The target is uL10, a protein of the large ribosomal subunit, here from Thiomicrorhabdus. Its binding site runs along a helical stretch, where greasy side chains sit among charged ones, and extends onto neighboring loops.

Target sequence: MALNIQDKKQVVEEVAAIAAEAGSVVAAEYRGLTVEQMTNLRIEARKANVQVRVVKNTLARRALQGTKFEDMAETFTGPLVYAFSGEELGNAARVFKNFAKDNDALVVRSLSIGEGVMDAGSLAQVAALPTYDEAVAKLLFVMKEPVAKLARALTAIKEQKEAEA

The starting design is a 79-residue minibinder with two helices: DREREARMRFSRAAIALLKAMAEEAKRTRKELKELKSKSSDDEMREEIQELIDDNDGHYKRVIELRHDFKIMLRYLENQ

Backbone model:
Amino acid sequence: MALNIQDKKQVVEEVAAIAAEAGSVVAAEYRGLTVEQMTNLRIEARKANVQVRVVKNTLARRALQGTKFEDMAETFTGPLVYAFSGEELGNAARVFKNFAKDNDALVVRSLSIGEGVMDAGSLAQVAALPTYDEAVAKLLFVMKEPVAKLARALTAIKEQKEAEA
Amino acid sequence: DREREARMRFSRAAIALLKAMAEEAKRTRKELKELKSKSSDDEMREEIQELIDDNDGHYKRVIELRHDFKIMLRYLENQ
């Protein structure tokens, strides 16, 4: 059923509001997904605070106009599903990357973290971006590494000197 | 919002710390290579090479994490 002008305006306003607060957007082809598979995708996305919307490309282009994602509109051809994530910039990419492994009908077209359009080849790189909590945990891990390595290096040097004596 | 500001401050500190850690890793690499060049024992040379490889992994993780914090900071600053 085609949307009337008021319904189209409301969709544009809703998606624009989502995009204004989003840190990243992923656009993917979704033809061939069953209703059950799409429901599972939405469940996984909700767990990661990722909003998933199926939107006609003309409405999506209007909604992204004036946002940092505006340049993605050039990639919008064919029926697409859009994933938006907030502060956790990699979450949408991670959800779509992981889902596409088991559901080959989901094919990523393009994505953006607000710094220009990226093609599907960048999906893994963006999916690898840590959440803030993961980044803090990684920081603690790397802070500990030099101490352990220094201790091992000093032990090896000491053992070398003792063997030569 | 207080949380956002705290994340921004922490991210700036993390970026600075990770830069210093990257510089330390580069210095450590140079020192380990010099130690290896002075060692004639094949087993010792292999042990030193494992430390060099471990240090290279550390350096890579530090640089990548610093870049990640820079990306997150830019997002937070543009809110």
């Amino acid at each position: 059923m085609a949307l009337n002008i008021q319904d189209k305006k409301q969709v544009v306003e809703e998606v624009a509001a989502i995009a204004a607060e989003a840190g990243s957007v992923v656009a993917a082809e979704y033809r061939g997904l069953t209703v059950e598979q799409m429901t599972n995708l939405r469940i996984e996305a909700r767990k990661a605070n990722v909003q998933v919307r199926v939107v006609k490309n003309t409405l999506a282009r209007r909604a992204l106009q004036g946002t940092k994602f505006e340049d993605m509109a050039e990639t919008f051809t064919g029926p697409l599903v859009y994933a938006f994530s907030g502060e956790e910039l990699g979450n949408a990419a991670r959800v779509f990357k992981n889902f596409a492994k088991d559901n080959d009908a989901l094919v990523v077209r393009s994505l953006s973290i607000g710094e220009g359009v990226m093609d599907a080849g960048s999906l893994a790189q963006v999916a690898a971006l840590p959440t803030y909590d993961e980044a803090v945990a990684k920081l603690l891990f790397v802070m500990k590494e030099p101490v352990a390595k220094l201790a091992r290096a000093l032990t090896a040097i000491k053992e070398q000197k003792e063997a030569e004596a | 919002d207080r949380e956002r500001e705290a994340r921004m401050r922490f991210s700036r500190a993390a970026i600075a710390l990770l830069k210093a850690m990257a510089e330390e890793a580069k210095r450590t690499r140079k020192e380990l290579k010099e130690l290896k060049s002075k060692s004639s024992d094949d087993e010792m040379r292999e042990e030193i090479q494992e430390l060099i490889d471990d240090n290279d992994g550390h350096y890579k993780r530090v640089i990548e994490l610093r870049h990640d914090f820079k990306i997150m900071l830019r997002y937070l600053e543009n809110q």

Each new design is compared with the template, meaning the best design so far. All structures and all verdicts on binding come from computation, not experiment.

What happens when the binder's Met44 goes to Gln and Tyr75 to Trp? Predicted binding holds steady, and the template stays. In the second helix, Met44 rests against the target's Gln160, while glutamine finds no lasting partner. Tryptophan covers the same target loop residues as tyrosine (Gly23, Gly86, Glu87 and Leu89) but drops a hydrogen bond to the backbone of Glu21. Neither lost contact appears essential.

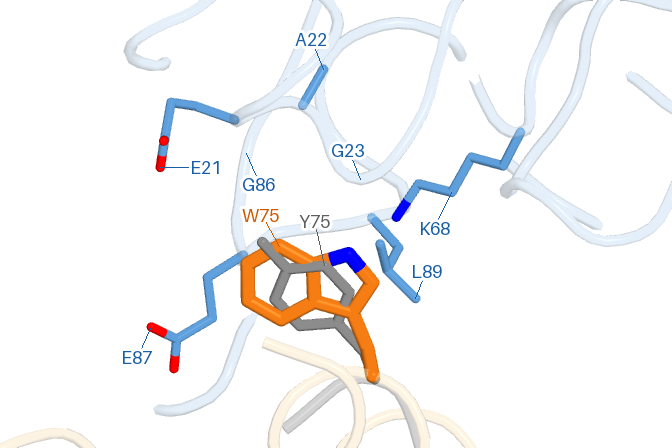
Tyr75 to Trp near the target's Gly23, Glu87 and Leu89, with the old side chain gray, the new one orange and target residues blue. Each close-up shows one of several predicted models, with close polar atoms joined by dashes; the discussion ignores those that don't recur across predictions.

How about Leu65 to Met with Phe69 to Leu? Again, predicted binding is about the same, so neither is kept. Midway along the second helix, methionine meets the target's Ala135, Lys138 and Leu139 just as leucine does, as suits a flexible, greasy substitute. The smaller Leu69 only grazes Ala135, but the binder's Phe10 now reaches that residue, perhaps compensating.

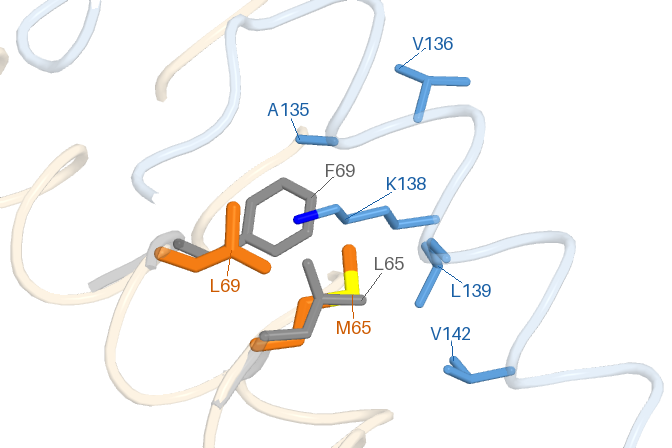
Leu65 to Met and Phe69 to Leu beside the target's Ala135, Lys138 and Leu139.

What do Leu65 to Ile and Arg74 to Met do? They weaken predicted binding and are set aside. Isoleucine keeps the target's Lys138 but trades Ala135 and Leu139 for Val142. Methionine, being uncharged, cannot maintain Arg74's salt bridge to the target's Glu115. Either replacement could be responsible.

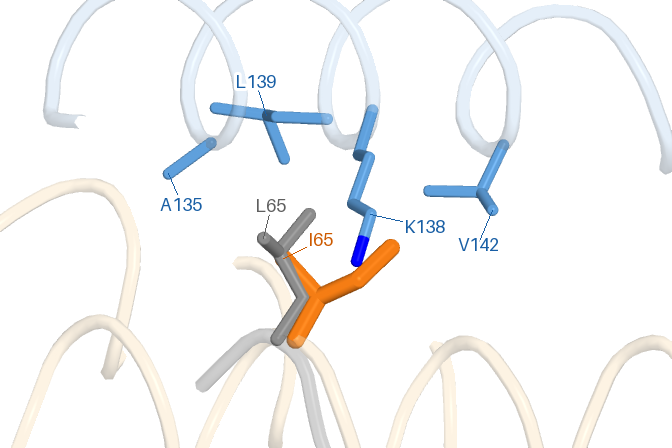
Leu65 to Ile among the target's Ala135, Lys138, Leu139 and Val142.

And Glu3 to Arg with Glu23 to Ala, both in the first helix? Predicted binding is stronger, and this design becomes the template. Neither glutamate has a steady target contact, nor does the new alanine, while Arg3 just brushes the target's Glu87. A positive charge may suit that acidic loop better than a negative one, though such a faint contact leaves the gain largely unexplained.

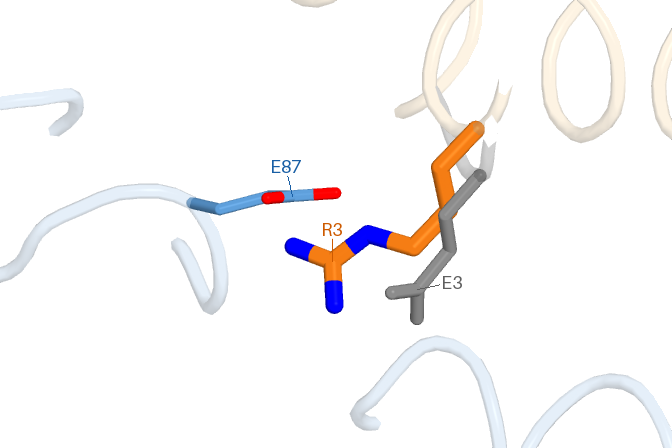
Glu3 to Arg near the target's Glu87.

What comes of Lys33 to Val and Glu50 to Ala? Predicted binding hardly moves, and the template is unchanged. These positions, one on each helix, have no lasting contact with the target before or after, which probably explains why their charges can go.

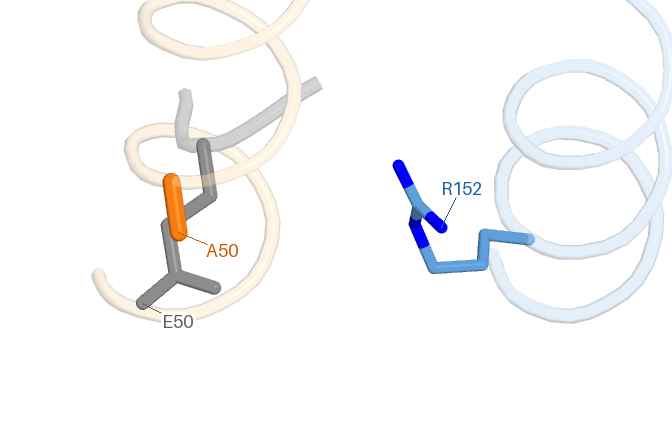
Glu50 to Ala, shown with the target's Arg152.

How does Leu18 to Phe fare alongside Arg74 to Pro? Predicted binding is far weaker, and both are discarded. In the first helix, phenylalanine still lies against the target's Leu139, as leucine does. Proline loses the salt bridge to Glu115 and, lacking a backbone NH, tends to disrupt helices. It is a natural suspect, but the bulkier ring at position 18 may contribute too.

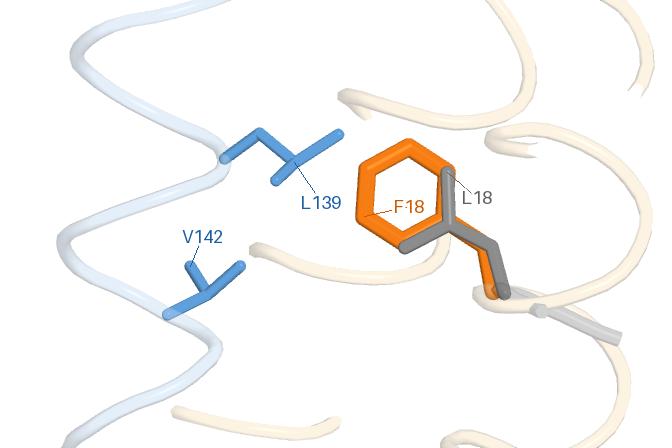
Leu18 to Phe beside the target's Leu139 and Val142.

What about Val62 to Ala and Gln79 to Asn? This design is predicted to bind more weakly and goes no further. Valine and alanine both make only glancing contact with the target's Val142. At the binder's tail, Asn79 forms a hydrogen bond to the target's Lys68, which glutamine merely skims. These contacts do not explain the decline, although trimming valine might loosen the binder's own packing.

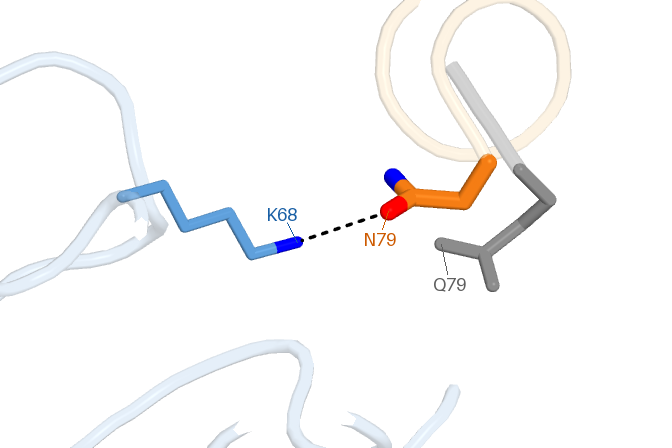
Gln79 to Asn next to the target's Lys68.

Where do Met21 to Gln and Tyr75 to Lys lead? To much weaker predicted binding, so the template stands. Met21, in the first helix, nestles against the target's Val142 and Met143, whereas polar glutamine only skirts Met143 and Pro146. Lys75 keeps Leu89 and hydrogen-bonds to the backbone of Ile113, but leaves Gly23 and Glu87. Losing methionine's greasy contact is a plausible cause, though lysine's share cannot be separated out.

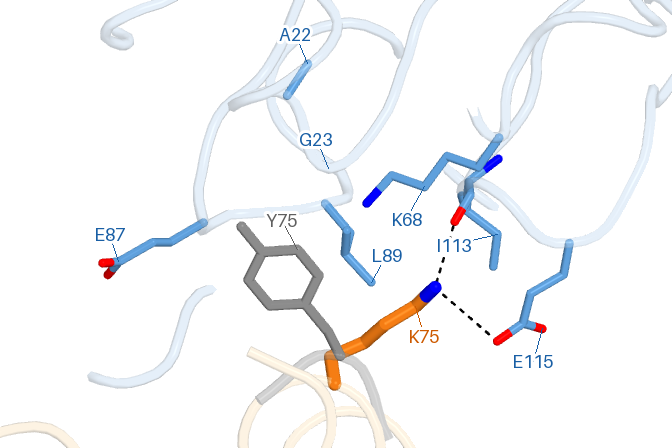
Tyr75 to Lys among the target's Gly23, Glu87, Leu89 and Ile113.

What if Ala23 goes back to Glu while Tyr75 goes to Asn? Predicted binding stays level, and the template keeps its alanine and tyrosine. Binder position 23 remains clear of the target. Asn75 holds on to the target's Leu89 and hydrogen-bonds to the backbone of Gly86 and Glu87. Loops offer exposed backbone groups, so a small polar side chain can apparently stand in for a ring here.

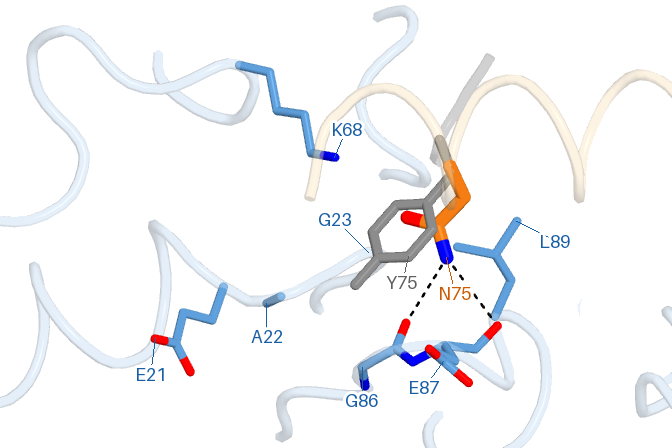
Tyr75 to Asn beside the target's Gly86, Glu87 and Leu89.

What is the effect of Leu18 to Ile with Leu65 to Gln? Predicted binding falls sharply, and neither is adopted. Ile18 still touches the target's Leu139. Gln65 keeps Lys138, but exchanges leucine's packing against Ala135 and Leu139 for a hydrogen bond to the Leu139 backbone. An amide is probably a poor match for this greasy surface, and the altered shape at position 18 may add to the cost.

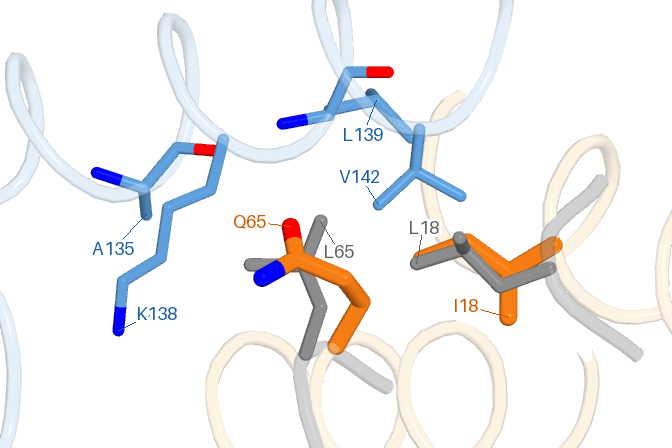
Leu65 to Gln and Leu18 to Ile around the target's Ala135, Lys138, Leu139 and Val142.

How do Leu51 to Ala and Asp68 to His work out? Predicted binding is weaker, leaving the template in place. Both sit in the second helix, where Leu51 has no steady target contact in this template, and alanine has none either. His68 retains aspartate's contact with the target's Pro130, adds Leu129 and hydrogen-bonds to the Pro130 backbone. The richer contacts offer no explanation for the drop.

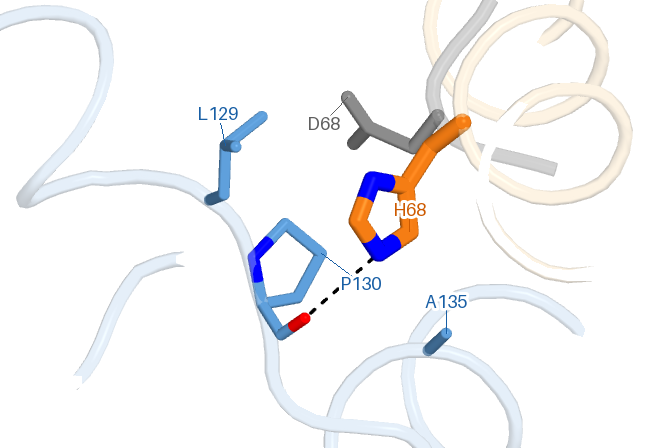
Asp68 to His near the target's Leu129 and Pro130.

What follows from Leu18 to Lys and Arg61 to Lys? Predicted binding is far weaker, and the pair is dropped. In the template, Leu18 leans on the target's Leu139 and Arg61 forms a salt bridge with Glu145. The new design cannot be placed reliably on the target, so its contacts are unknown. Lys61 preserves a positive charge, while Lys18 introduces one at a greasy spot, making it the likelier cause.

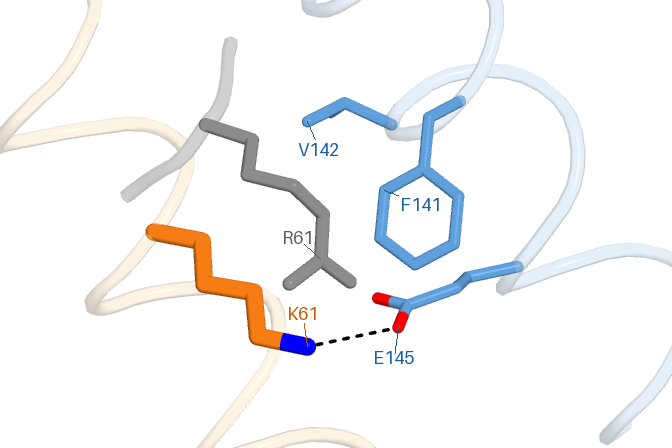
Arg61 to Lys, shown with the target's Phe141, Val142 and Glu145.

What about Glu47 to Asp with Leu51 to Gln? Predicted binding is essentially unchanged, as is the template. Neither acid at position 47 engages the target steadily, and Gln51 only brushes the target's Leu150. This early part of the second helix seems to accept some variation.

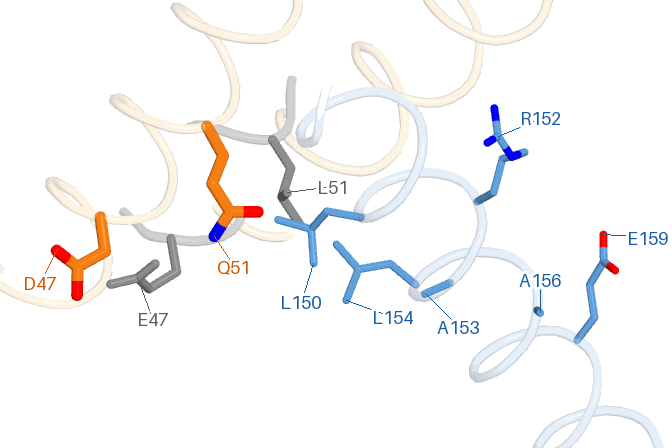
Leu51 to Gln and Glu47 to Asp, shown with the target's Leu150, Arg152, Ala153 and Glu159.

What happens when Ser39 to Ala accompanies Leu65 to Ile? The result is weaker predicted binding, and both are left behind. Position 39, in the binder's connecting loop, stays off the target. Ile65 again moves from the target's Ala135 and Leu139 toward Val142. Since both designs carrying it decline, isoleucine is the probable cause. It branches right next to the backbone, which may fit this helical position less well than leucine or methionine.

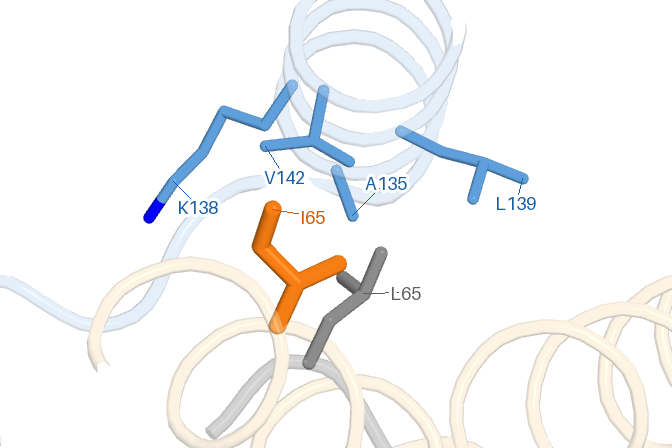
Leu65 to Ile, shown with the target's Ala135, Lys138, Leu139 and Val142.

How does the binder respond to Ser11 to Phe and Tyr75 to His? Its predicted binding grows stronger, making this the new template. In the first helix, Ser11 scarcely reaches the target's Tyr132, while phenylalanine packs against both Tyr132 and Ala135. His75 keeps Gly23 and Leu89 but lets go of Glu87. Elsewhere, the binder's Ala14 gains contact with Leu139, and Leu65 and Met72 release Ala135. The new ring covering nonpolar surface is an appealing explanation, but neither replacement is tested alone.

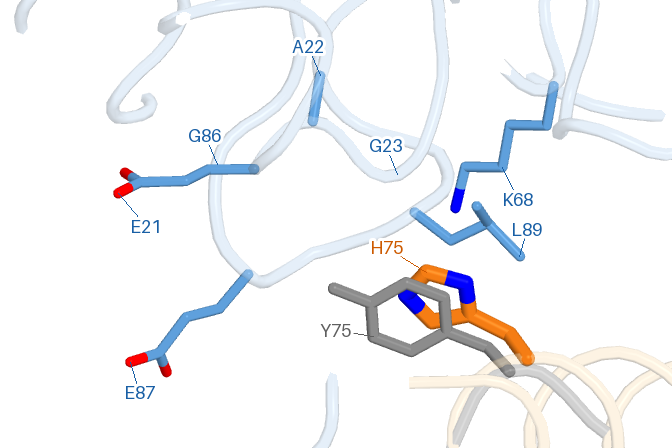
Tyr75 to His near the target's Gly23, Glu87 and Leu89.

And what of Asp54 to Glu with Ile71 to Met? Predicted binding weakens, so the template is retained. In the second helix, Glu54 preserves the salt bridge to the target's Arg152 and the backbone hydrogen bond with Lys149, but no longer packs against Lys149. Met71 touches the target's Leu129, as isoleucine does. The shorter acid may fit more snugly, though methionine's flexibility could also matter.

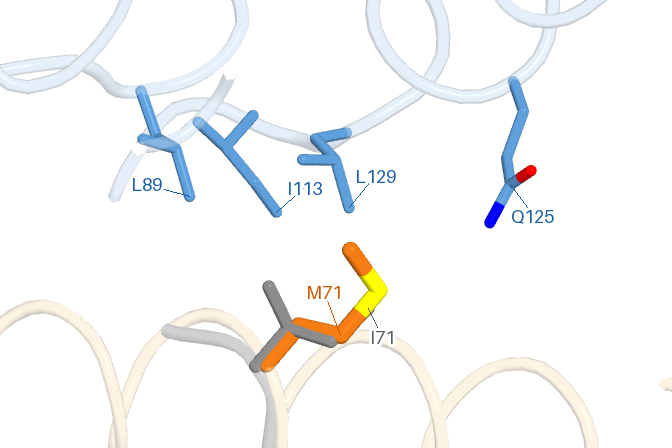
Ile71 to Met beside the target's Leu89, Ile113, Gln125 and Leu129.

The best design overall carries Glu3 to Arg, Ser11 to Phe, Glu23 to Ala and Tyr75 to His. It is predicted to bind more strongly than the starting design, with a confidently modelled interface.

Final sequence: DRRREARMRFFRAAIALLKAMAAEAKRTRKELKELKSKSSDDEMREEIQELIDDNDGHYKRVIELRHDFKIMLRHLENQ

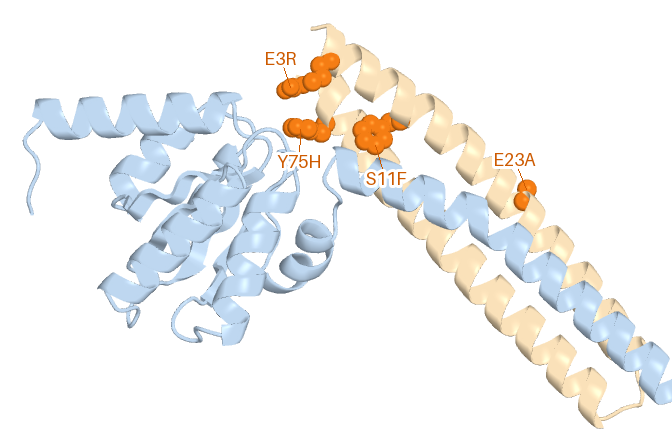
The final complex, with the target pale blue, the binder pale orange and side chains that differ from the start as orange spheres.

For this target, the predictions favor a nonpolar center. The binder's Phe10, Phe11, Ala14, Leu17, Leu18, Met21 and Phe69 together cover the target's Tyr132, Ala135, Val136, Leu139, Val142 and Met143. Leucine is the safest choice at binder position 18, where every replacement comes in a design with far weaker predicted binding, though always with a second change. Position 65, against the target's Lys138, appears to suit leucine or methionine.

Around that center, the models favor complementary charges: the binder's Arg3 and Arg7 pair with the target's Glu87 and Glu88, Asp54 with Arg152, Arg61 with Glu145, and Arg74 with Glu115. The binder's His58 adds a hydrogen bond to Glu145. Position 75 is more permissive, with histidine, tyrosine, tryptophan and asparagine all appearing compatible with the target's loops.

With the caveat that replacements come in pairs, the predictions argue against polar or charged side chains at binder positions 18, 21 and 65, isoleucine at 65 and proline at 74. They also suggest that an extra hydrogen bond is no guarantee of improvement, and is a poor trade for packing on the target's greasy center.